A tryptophan sat in the middle of the site, on a strand of the target, a DUF7684 domain-containing protein from Cytophagales. Around it lay an acidic helix, a second helix bearing aromatic side chains, and some loops. The binder was a nanobody.

The target's sequence: MEGIINNRLVKLVEYSTENNWSDQLPNKDWLCILVANDMPRRYIDEVISKIIAKDVGYVCAIGNQAELAHDLVDEEISFRYAEIEKTYLPNHTIVTTWHNDYEDGIWFALLAADSEEFKIKEVVIFAMIDGHETKRVKACLEKKKMKSQI

The starting nanobody: QVQLQESGGGLVQPGGSLRLSCAASGFTVKSYSMGWFRQAPGKEREFVAASESRGGRTNYADSVKGRFTISTDNAKNTVYLQMNSLNSGDTAVYYCAASEAHSSYLDLRGLYNYWGQGTQVTVSS

Predicted starting complex, target first:
């Protein structure tokens, strides 16, 4: 699913153990909406490592694990910053937020989030959630798409 | 509709104290991240203090740490900035700000979507 909202290319990428989803991620000027429900921590850790490797600039966490996912991103950034032997960390600040509601978080990421260090050109909604919740996320996107065209 | 209204500014002598208030409507301050920013003439709006909505973390600019305190009164839906030991460098228009986002980056003004009109604080002559 792809589209343009607020001059940002928006696409949905789903977590899977069956494919190399990281190839679908941008490598600059992008924001990740990380959507996580009831995932084992190790899968969230994997996603965090890979989005950092792809120079993510902004992470907005939503879902019932939003606060955990947000905290894990911040902890990983802090750990890498403090390392004597460098694990890769982008030169820009990775801003992190979390939100209690899907609609509020998606609205913030698409329309309100901004960076002082780069222009957000792409937004990836990264889904670590079941099919029913994925449909809810897609409905939010269609609502915002219609508003931005009017 | 979200609205923020600051009050409590004024003229104060060096070493004095003021308490700023930010009355909120259209949302519950308990659920939002709240911040205070200030802007001196000819300068950019700068971070002063922030509080996460859930009674957790507070953040302060280094220049005000130990002198200023942010707090909330959920019953009155109001956020306060207690300013002690004021000096001429504190002269500015003070703005209340709010965001639905929760973050460790509450010192970034771009995180806030809602702003008050500002209240003037002037220290000394």
């Amino acid at each position: 699913m792809e589209g343009i909202i607020n001059n940002r290319l928006v696409k949905l990428v789903e977590y899977s153990t069956e494919n190399n989803w990281s190839d679908q991620l941008p490598n600059k000027d992008w924001l990740c909406i990380l959507v996580a429900n009831d995932m084992p921590r190790r899968y969230i850790d994997e996603v965090i490592s890979k989005i950092i490797a792809k120079d993510v600039g902004y992470v907005c966490a939503i879902g019932n694990q939003a606060e955990l996912a947000h905290d894990l991103v911040d902890e990983e950034i802090s750990f890498r910053y403090a390392e004597i032997e460098k694990t890769y960390l982008p030169n820009h600040t990775i801003v992190t937020t979390w939100h209690n509601d899907y609609e509020d978080g998606i609205w913030f990421a698409l329309l309100a989030a901004d960076s002082e260090e780069f222009k957000i050109k792409e937004v990836v909604i990264f889904a670590m959630i079941d099919g029913h919740e994925t449909k809810r996320v897609k409905a939010c996107l269609e609502k915002k798409k219609m508003k931005s065209q009017i | 509709q979200v609205q923020l209204q600051e009050s409590g500014g004024g003229l104060v002598q060096p070493g004095g104290s003021l308490r700023l208030s930010c009355a909120a409507s259209g949302f519950t301050v308990k659920s939002y991240s709240m911040g205070w920013f200030r802007q001196a003439p000819g300068k950019e709006r700068e971070f002063v203090a922030a509080s996460e909505s859930r009674g957790g973390r507070t953040n302060y600019a280094d220049s005000v740490k130990g002198r200023f305190t942010i707090s909330t009164d959920n019953a009155k839906n109001t956020v306060y900035l207690q300013m002690n030991s004021l000096n001429s460098g504190d002269t500015a228009v003070y703005y209340c700000a709010a965001s639905e986002a929760h973050s460790s980056y509450l010192d970034l003004r771009g995180l806030y979507n809602y702003w008050g009109q500002g209240t003037q604080v002037t220290v000394s002559s």

Every structure and binding effect here was predicted by a model, and none was an experimental finding. Numbering runs sequentially along each chain, with no antibody scheme.

At the outset, the nanobody's CDR3 followed the target's strand, with His102 bonded backbone to backbone with that tryptophan, Trp98. From CDR2, Arg54 formed a salt bridge with target Glu67. Each step made a few swaps in the best design so far, which we'll call the template. Binder positions 54 and 55 lay in CDR2, and all other swapped positions in CDR3.

We begin with N113S and Y114D: predicted binding went down. Binder Ser113 still rested on target Trp107, as the asparagine had, but Asp114 lost the tyrosine's faint touch on that ring. Trading an aromatic group for a charge may have hurt, although neither swap was tried alone.

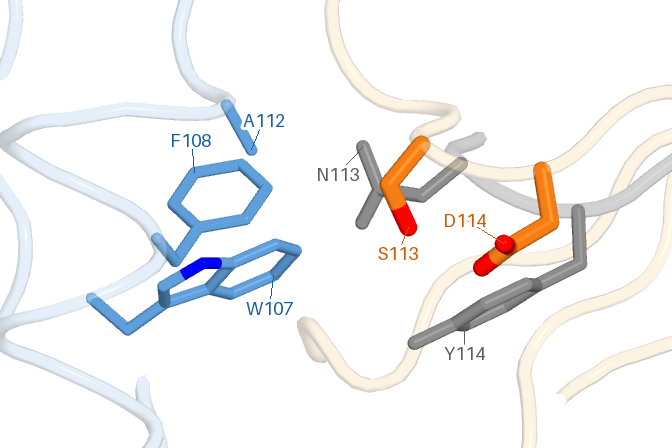
N113S and Y114D, with old side chains in gray, new ones in orange, and target Trp107, Phe108 and Ala112 in blue. These views use one predicted model apiece and draw its polar contacts as dashes; some don't hold up in repeat predictions, and the text doesn't count them.

With H102N, S104T and Y105S in place, the modelled nanobody plausibly bound about the same, and the template stayed. Binder Asn102 preserved the backbone bond to target Trp98, while Thr104 kept a hydroxyl for target Asp74 and also met His70. Binder Ser105 exchanged the tyrosine's contacts with target Thr93, Ile94 and Val95 for a hydrogen bond to Thr96. Gains and losses may have cancelled.

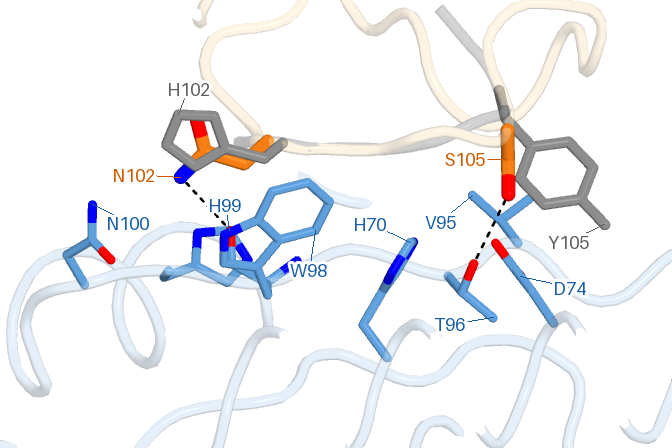
H102N and Y105S near target Val95, Thr96 and Trp98.

Relative to the template, S99N, E100L and S104H seemed to strongly disfavor the predicted complex. The model could not place this variant reliably. Binder Ser104 had hydrogen-bonded to target Asp74, and a histidine ring may have been too bulky there, but the other swaps could share the blame.

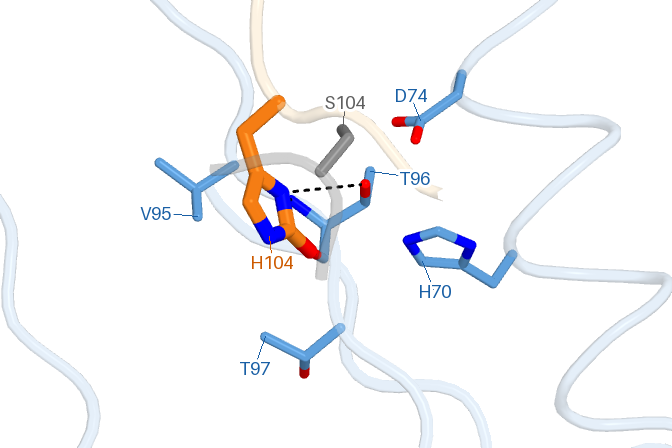
S104H beside target His70, Asp74 and Thr96.

Next, S99P and A101L: computed binding fell sharply, with no dependable arrangement of the partners. Binder Ala101 had tucked against target Thr97 and Phe108. Leucine may have overfilled that space, while proline could have bent the start of CDR3.

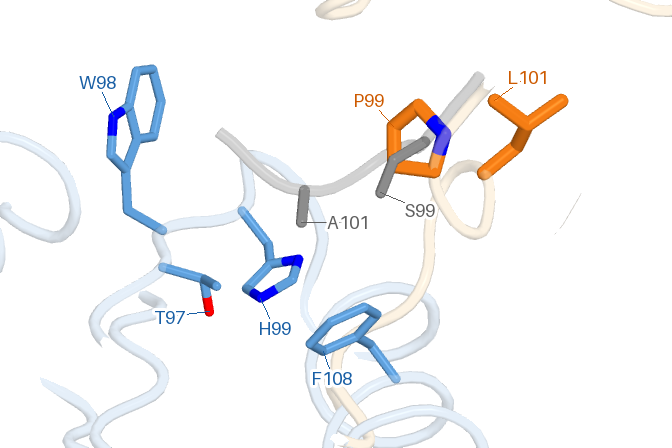
A101L and S99P, laid onto the earlier pose, near target Thr97 and Phe108.

With R54K, Y105D and R109L in place, the binder plausibly bound worse in the model. Its Lys54 kept the salt bridge to target Glu67, and its Leu109 leaned on target Glu116. Binder Asp105 hydrogen-bonded to target Thr96 but brought a negative charge close to Asp74, which lost its bond to binder Ser104. Repulsion was a likely cost.

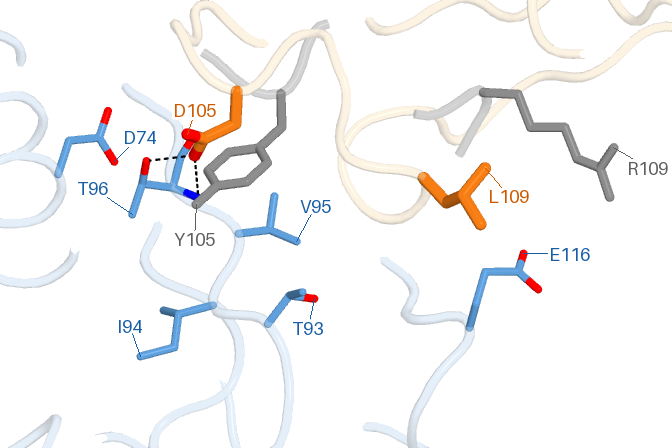
Y105D and R109L with target Asp74, Thr96 and Glu116.

Against the template, S99M and A101I appeared to weigh heavily against complex formation in the prediction. The nanobody moved to a different position, its Met99 meeting target Ser78 and Phe79, and its Ile101 meeting target Asp71 and Glu75. Perhaps the larger side chains could not fit where serine and alanine had sat, beside target Phe108.

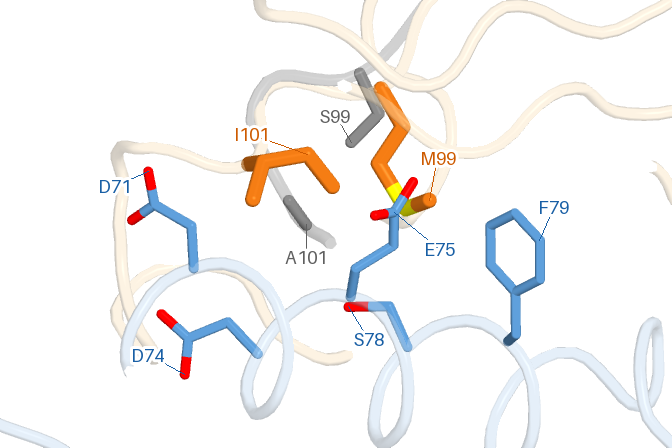
A101I and S99M, with the old binder laid onto the new pose, near target Asp71, Glu75, Ser78 and Phe79.

Now S103Y, Y105R and L111Y: predicted binding dropped steeply, and the placement became uncertain. Binder Ser103 had bonded to the backbone of target Thr96, and binder Leu111 had grazed Val95 and Thr97 on the same strand. Tyrosines might have crowded that close approach.

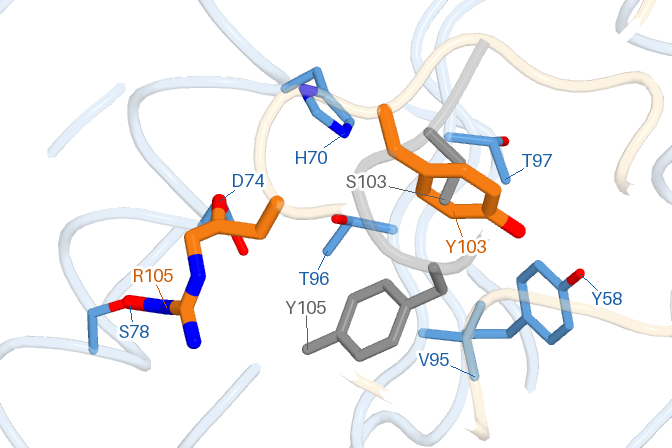
S103Y and Y105R near target Val95, Thr96 and Thr97.

Carrying R54T, A101T and H102W, the nanobody was expected to bind far worse. No trustworthy structure emerged, leaving only the old contacts as a guide. Threonine could not replace binder Arg54's salt bridge to target Glu67, and the other swaps added bulk beside target Thr97 and Trp98.

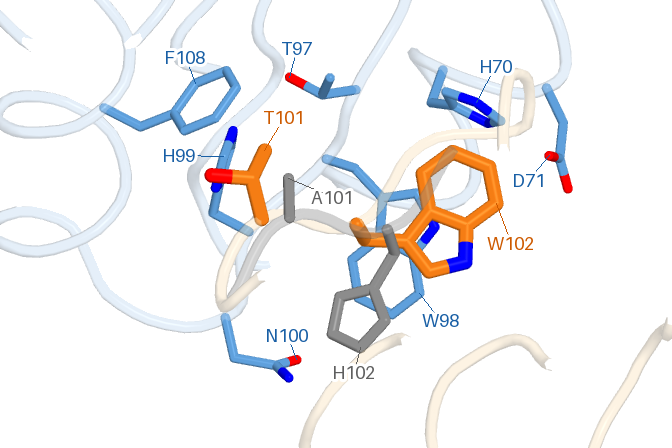
H102W and A101T, laid onto the earlier pose, near target Thr97, Trp98 and Phe108.

Compared with the template, H102Y and S103E seemed to make the computed complex much less favorable, and its geometry was unresolved. Both original binder residues had hydrogen-bonded to the backbone of the target's strand. Glutamate lacked serine's hydroxyl and brought a negative charge toward an already acidic site, which may have upset that pairing.

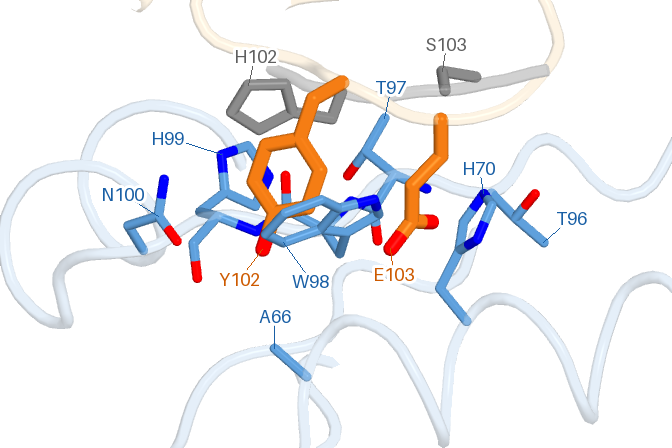
H102Y and S103E, laid onto the earlier pose, near target His70, Thr96 and Trp98.

Then S104D and L111P: modelled binding went far down, without a convincing complex. Aspartate at binder position 104 would have faced target Asp74, probably turning a hydrogen bond into repulsion. The proline might also have distorted CDR3.

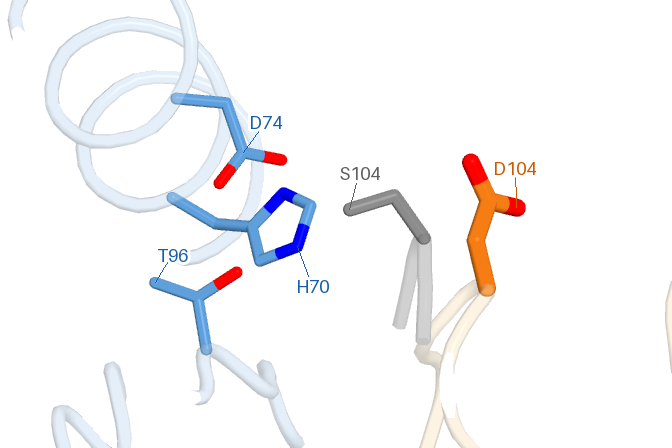
S104D beside target His70, Asp74 and Thr96.

With G55R, E100V and N113H in place, the nanobody was predicted to bind better, and this became the template. Binder Gly55 had made no lasting contact, whereas Arg55 formed salt bridges with Glu67 and Asp71 on the target's acidic helix. Binder Glu100 had sat near the like charge of target Asp104; valine removed that charge and settled against target Trp107 and Phe108. Binder His113 extended the asparagine's contact with target Trp107 to Phe108 and Ala112. Each swap made chemical sense, offering positive charge to acids or packing surface to aromatic rings, but their shares could not be separated.

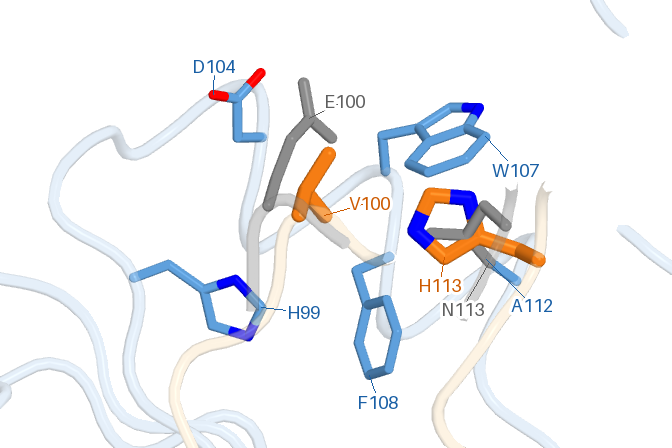
E100V and N113H with target Asp104, Trp107, Phe108 and Ala112.

Relative to this new template, A101G and H102N seemed to strongly disfavor the predicted complex, which had no reliable structure. Asparagine had been tolerated at binder position 102 earlier, in different company, so suspicion fell on glycine. It removed the methyl group that had met target Thr97 and Phe108, and may have loosened the loop.

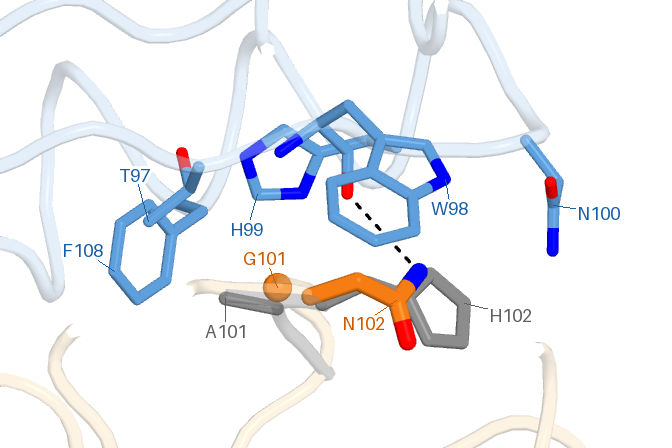
H102N and A101G near target Thr97, Trp98 and Phe108.

Consider S104M and Y105P: computed binding fell a long way, and the model settled on no clear placement. Methionine had no hydroxyl to offer target Asp74. Proline removed the ring that had covered target Thr93 and Val95, and may have constrained the binder's backbone awkwardly.

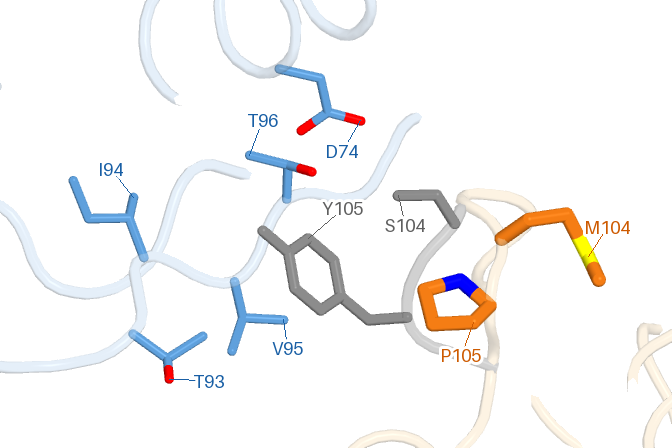
Y105P and S104M, laid onto the earlier pose, near target Asp74, Thr93 and Val95.

With R55H, V100F and Y105V, the modelled nanobody plausibly bound far worse, and its position was uncertain. A mostly neutral histidine would be a poor substitute for binder Arg55 opposite target Glu67 and Asp71. Phenylalanine may have been too large against target Trp107 and Phe108, and valine could not reach as far as binder Tyr105.

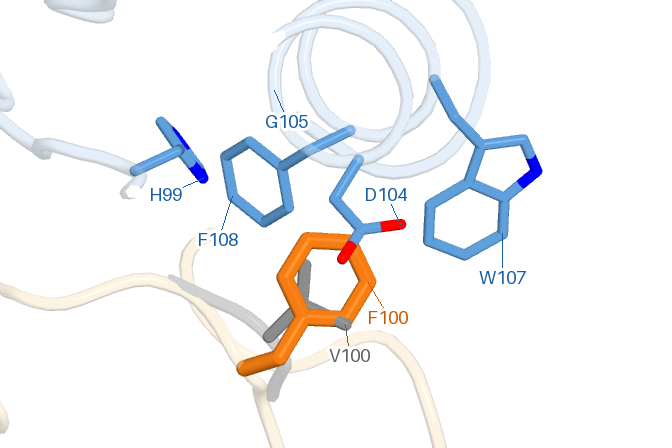
V100F near target Asp104, Trp107 and Phe108.

Set against the template, V100S, Y105R and H113N appeared to disfavor the computed complex. Binder Ser100 only brushed target Trp107 and Phe108, binder Asn113 retained just target Ala112, and binder Arg105 found no steady partner. New contacts from binder residues 108 to 110 apparently did not repay the lost packing.

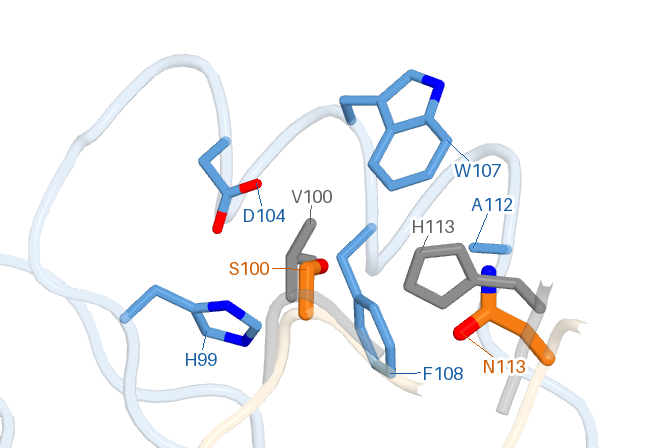
H113N and V100S with target Trp107, Phe108 and Ala112.

Take S99T and G110L: predicted binding went up, and both swaps joined the template. Binder Thr99, like the serine, only skimmed target Phe108. Binder Leu110, however, lay against the target's Asp114, Ser115 and Glu116, a loop that glycine had hardly reached. Even polar residues offer carbon atoms to pack against, so leucine looked the likelier contributor, though it was never tried alone.

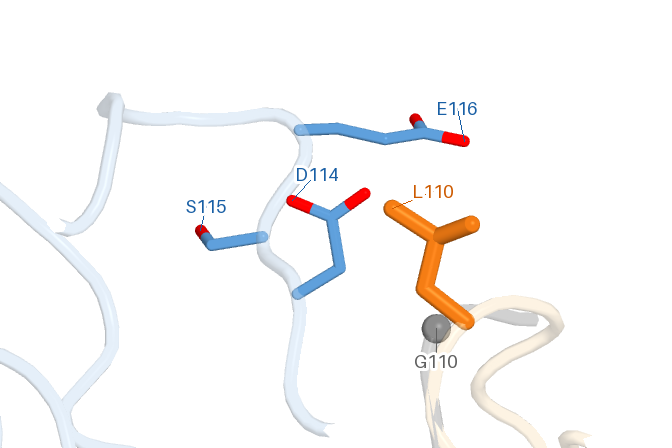
G110L beside target Asp114, Ser115 and Glu116.

With S104Y and L108S in place, the nanobody was expected to bind much worse. Its Tyr104 pressed against target His70 and Asp74 without the serine's hydrogen bond, and its Ser108 gave up the leucine's hold on target Val95. Binder Leu110 also slipped off target Asp114. Both polar and hydrophobic losses may have mattered.

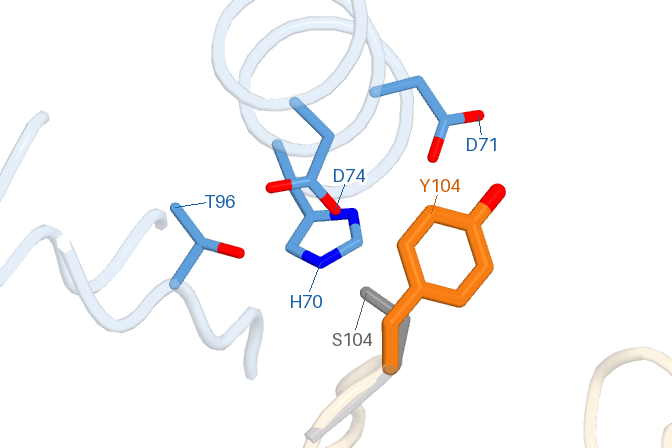
S104Y near target His70, Asp71 and Asp74.

Relative to the template, L110N and H113L seemed to disfavor complex formation in the model. Binder Asn110 scarcely reached the target loop that leucine had covered. Binder Leu113 kept target Trp107 and Phe108 but lost Ala112, and binder Val100 came away from Trp107. Thinner packing was the probable cause, and the template stood.

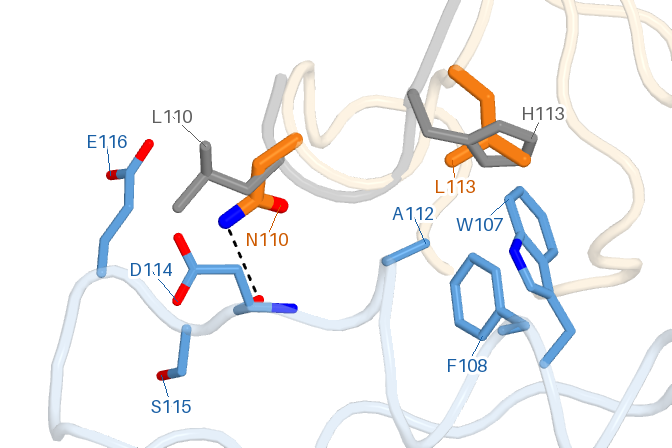
L110N and H113L with target Trp107, Phe108, Ala112 and Asp114 to Glu116.

The best design therefore carried G55R, S99T, E100V, G110L and N113H. It was predicted to bind far better than the starting nanobody, through a confidently modelled interface.

Its sequence: QVQLQESGGGLVQPGGSLRLSCAASGFTVKSYSMGWFRQAPGKEREFVAASESRRGRTNYADSVKGRFTISTDNAKNTVYLQMNSLNSGDTAVYYCAATVAHSSYLDLRLLYHYWGQGTQVTVSS

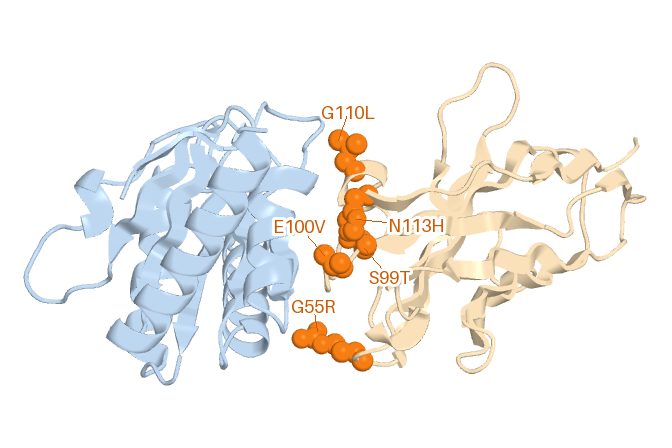
The whole final complex, with the target pale blue, the binder pale orange and side chains that differ from the start as orange spheres.

So what did this target want? Along its strand, the predictions favored a close-fitting CDR3: a small Ala101, a backbone bond from position 102 to target Trp98, Ser103 against the target's backbone, and a small hydroxyl side chain at 104 for target Asp74. Binder Tyr105 and Leu108 covered target Val95, although serine at 105 was tolerated in one combination.

Around that core, they favored positive charges at binder positions 54 and 55 facing the acidic helix, a compact hydrophobic Val100 and the ring of His113 on the aromatic helix, and Leu110 along the target's loop, beside a salt bridge from binder Arg109 to target Glu116.

Because swaps always came in groups, the warnings remained inferences. The predictions argued against resizing binder Ala101, adding bulk at 103 or 104, putting proline into CDR3, and placing acidic side chains near the target's Asp74 or Asp104.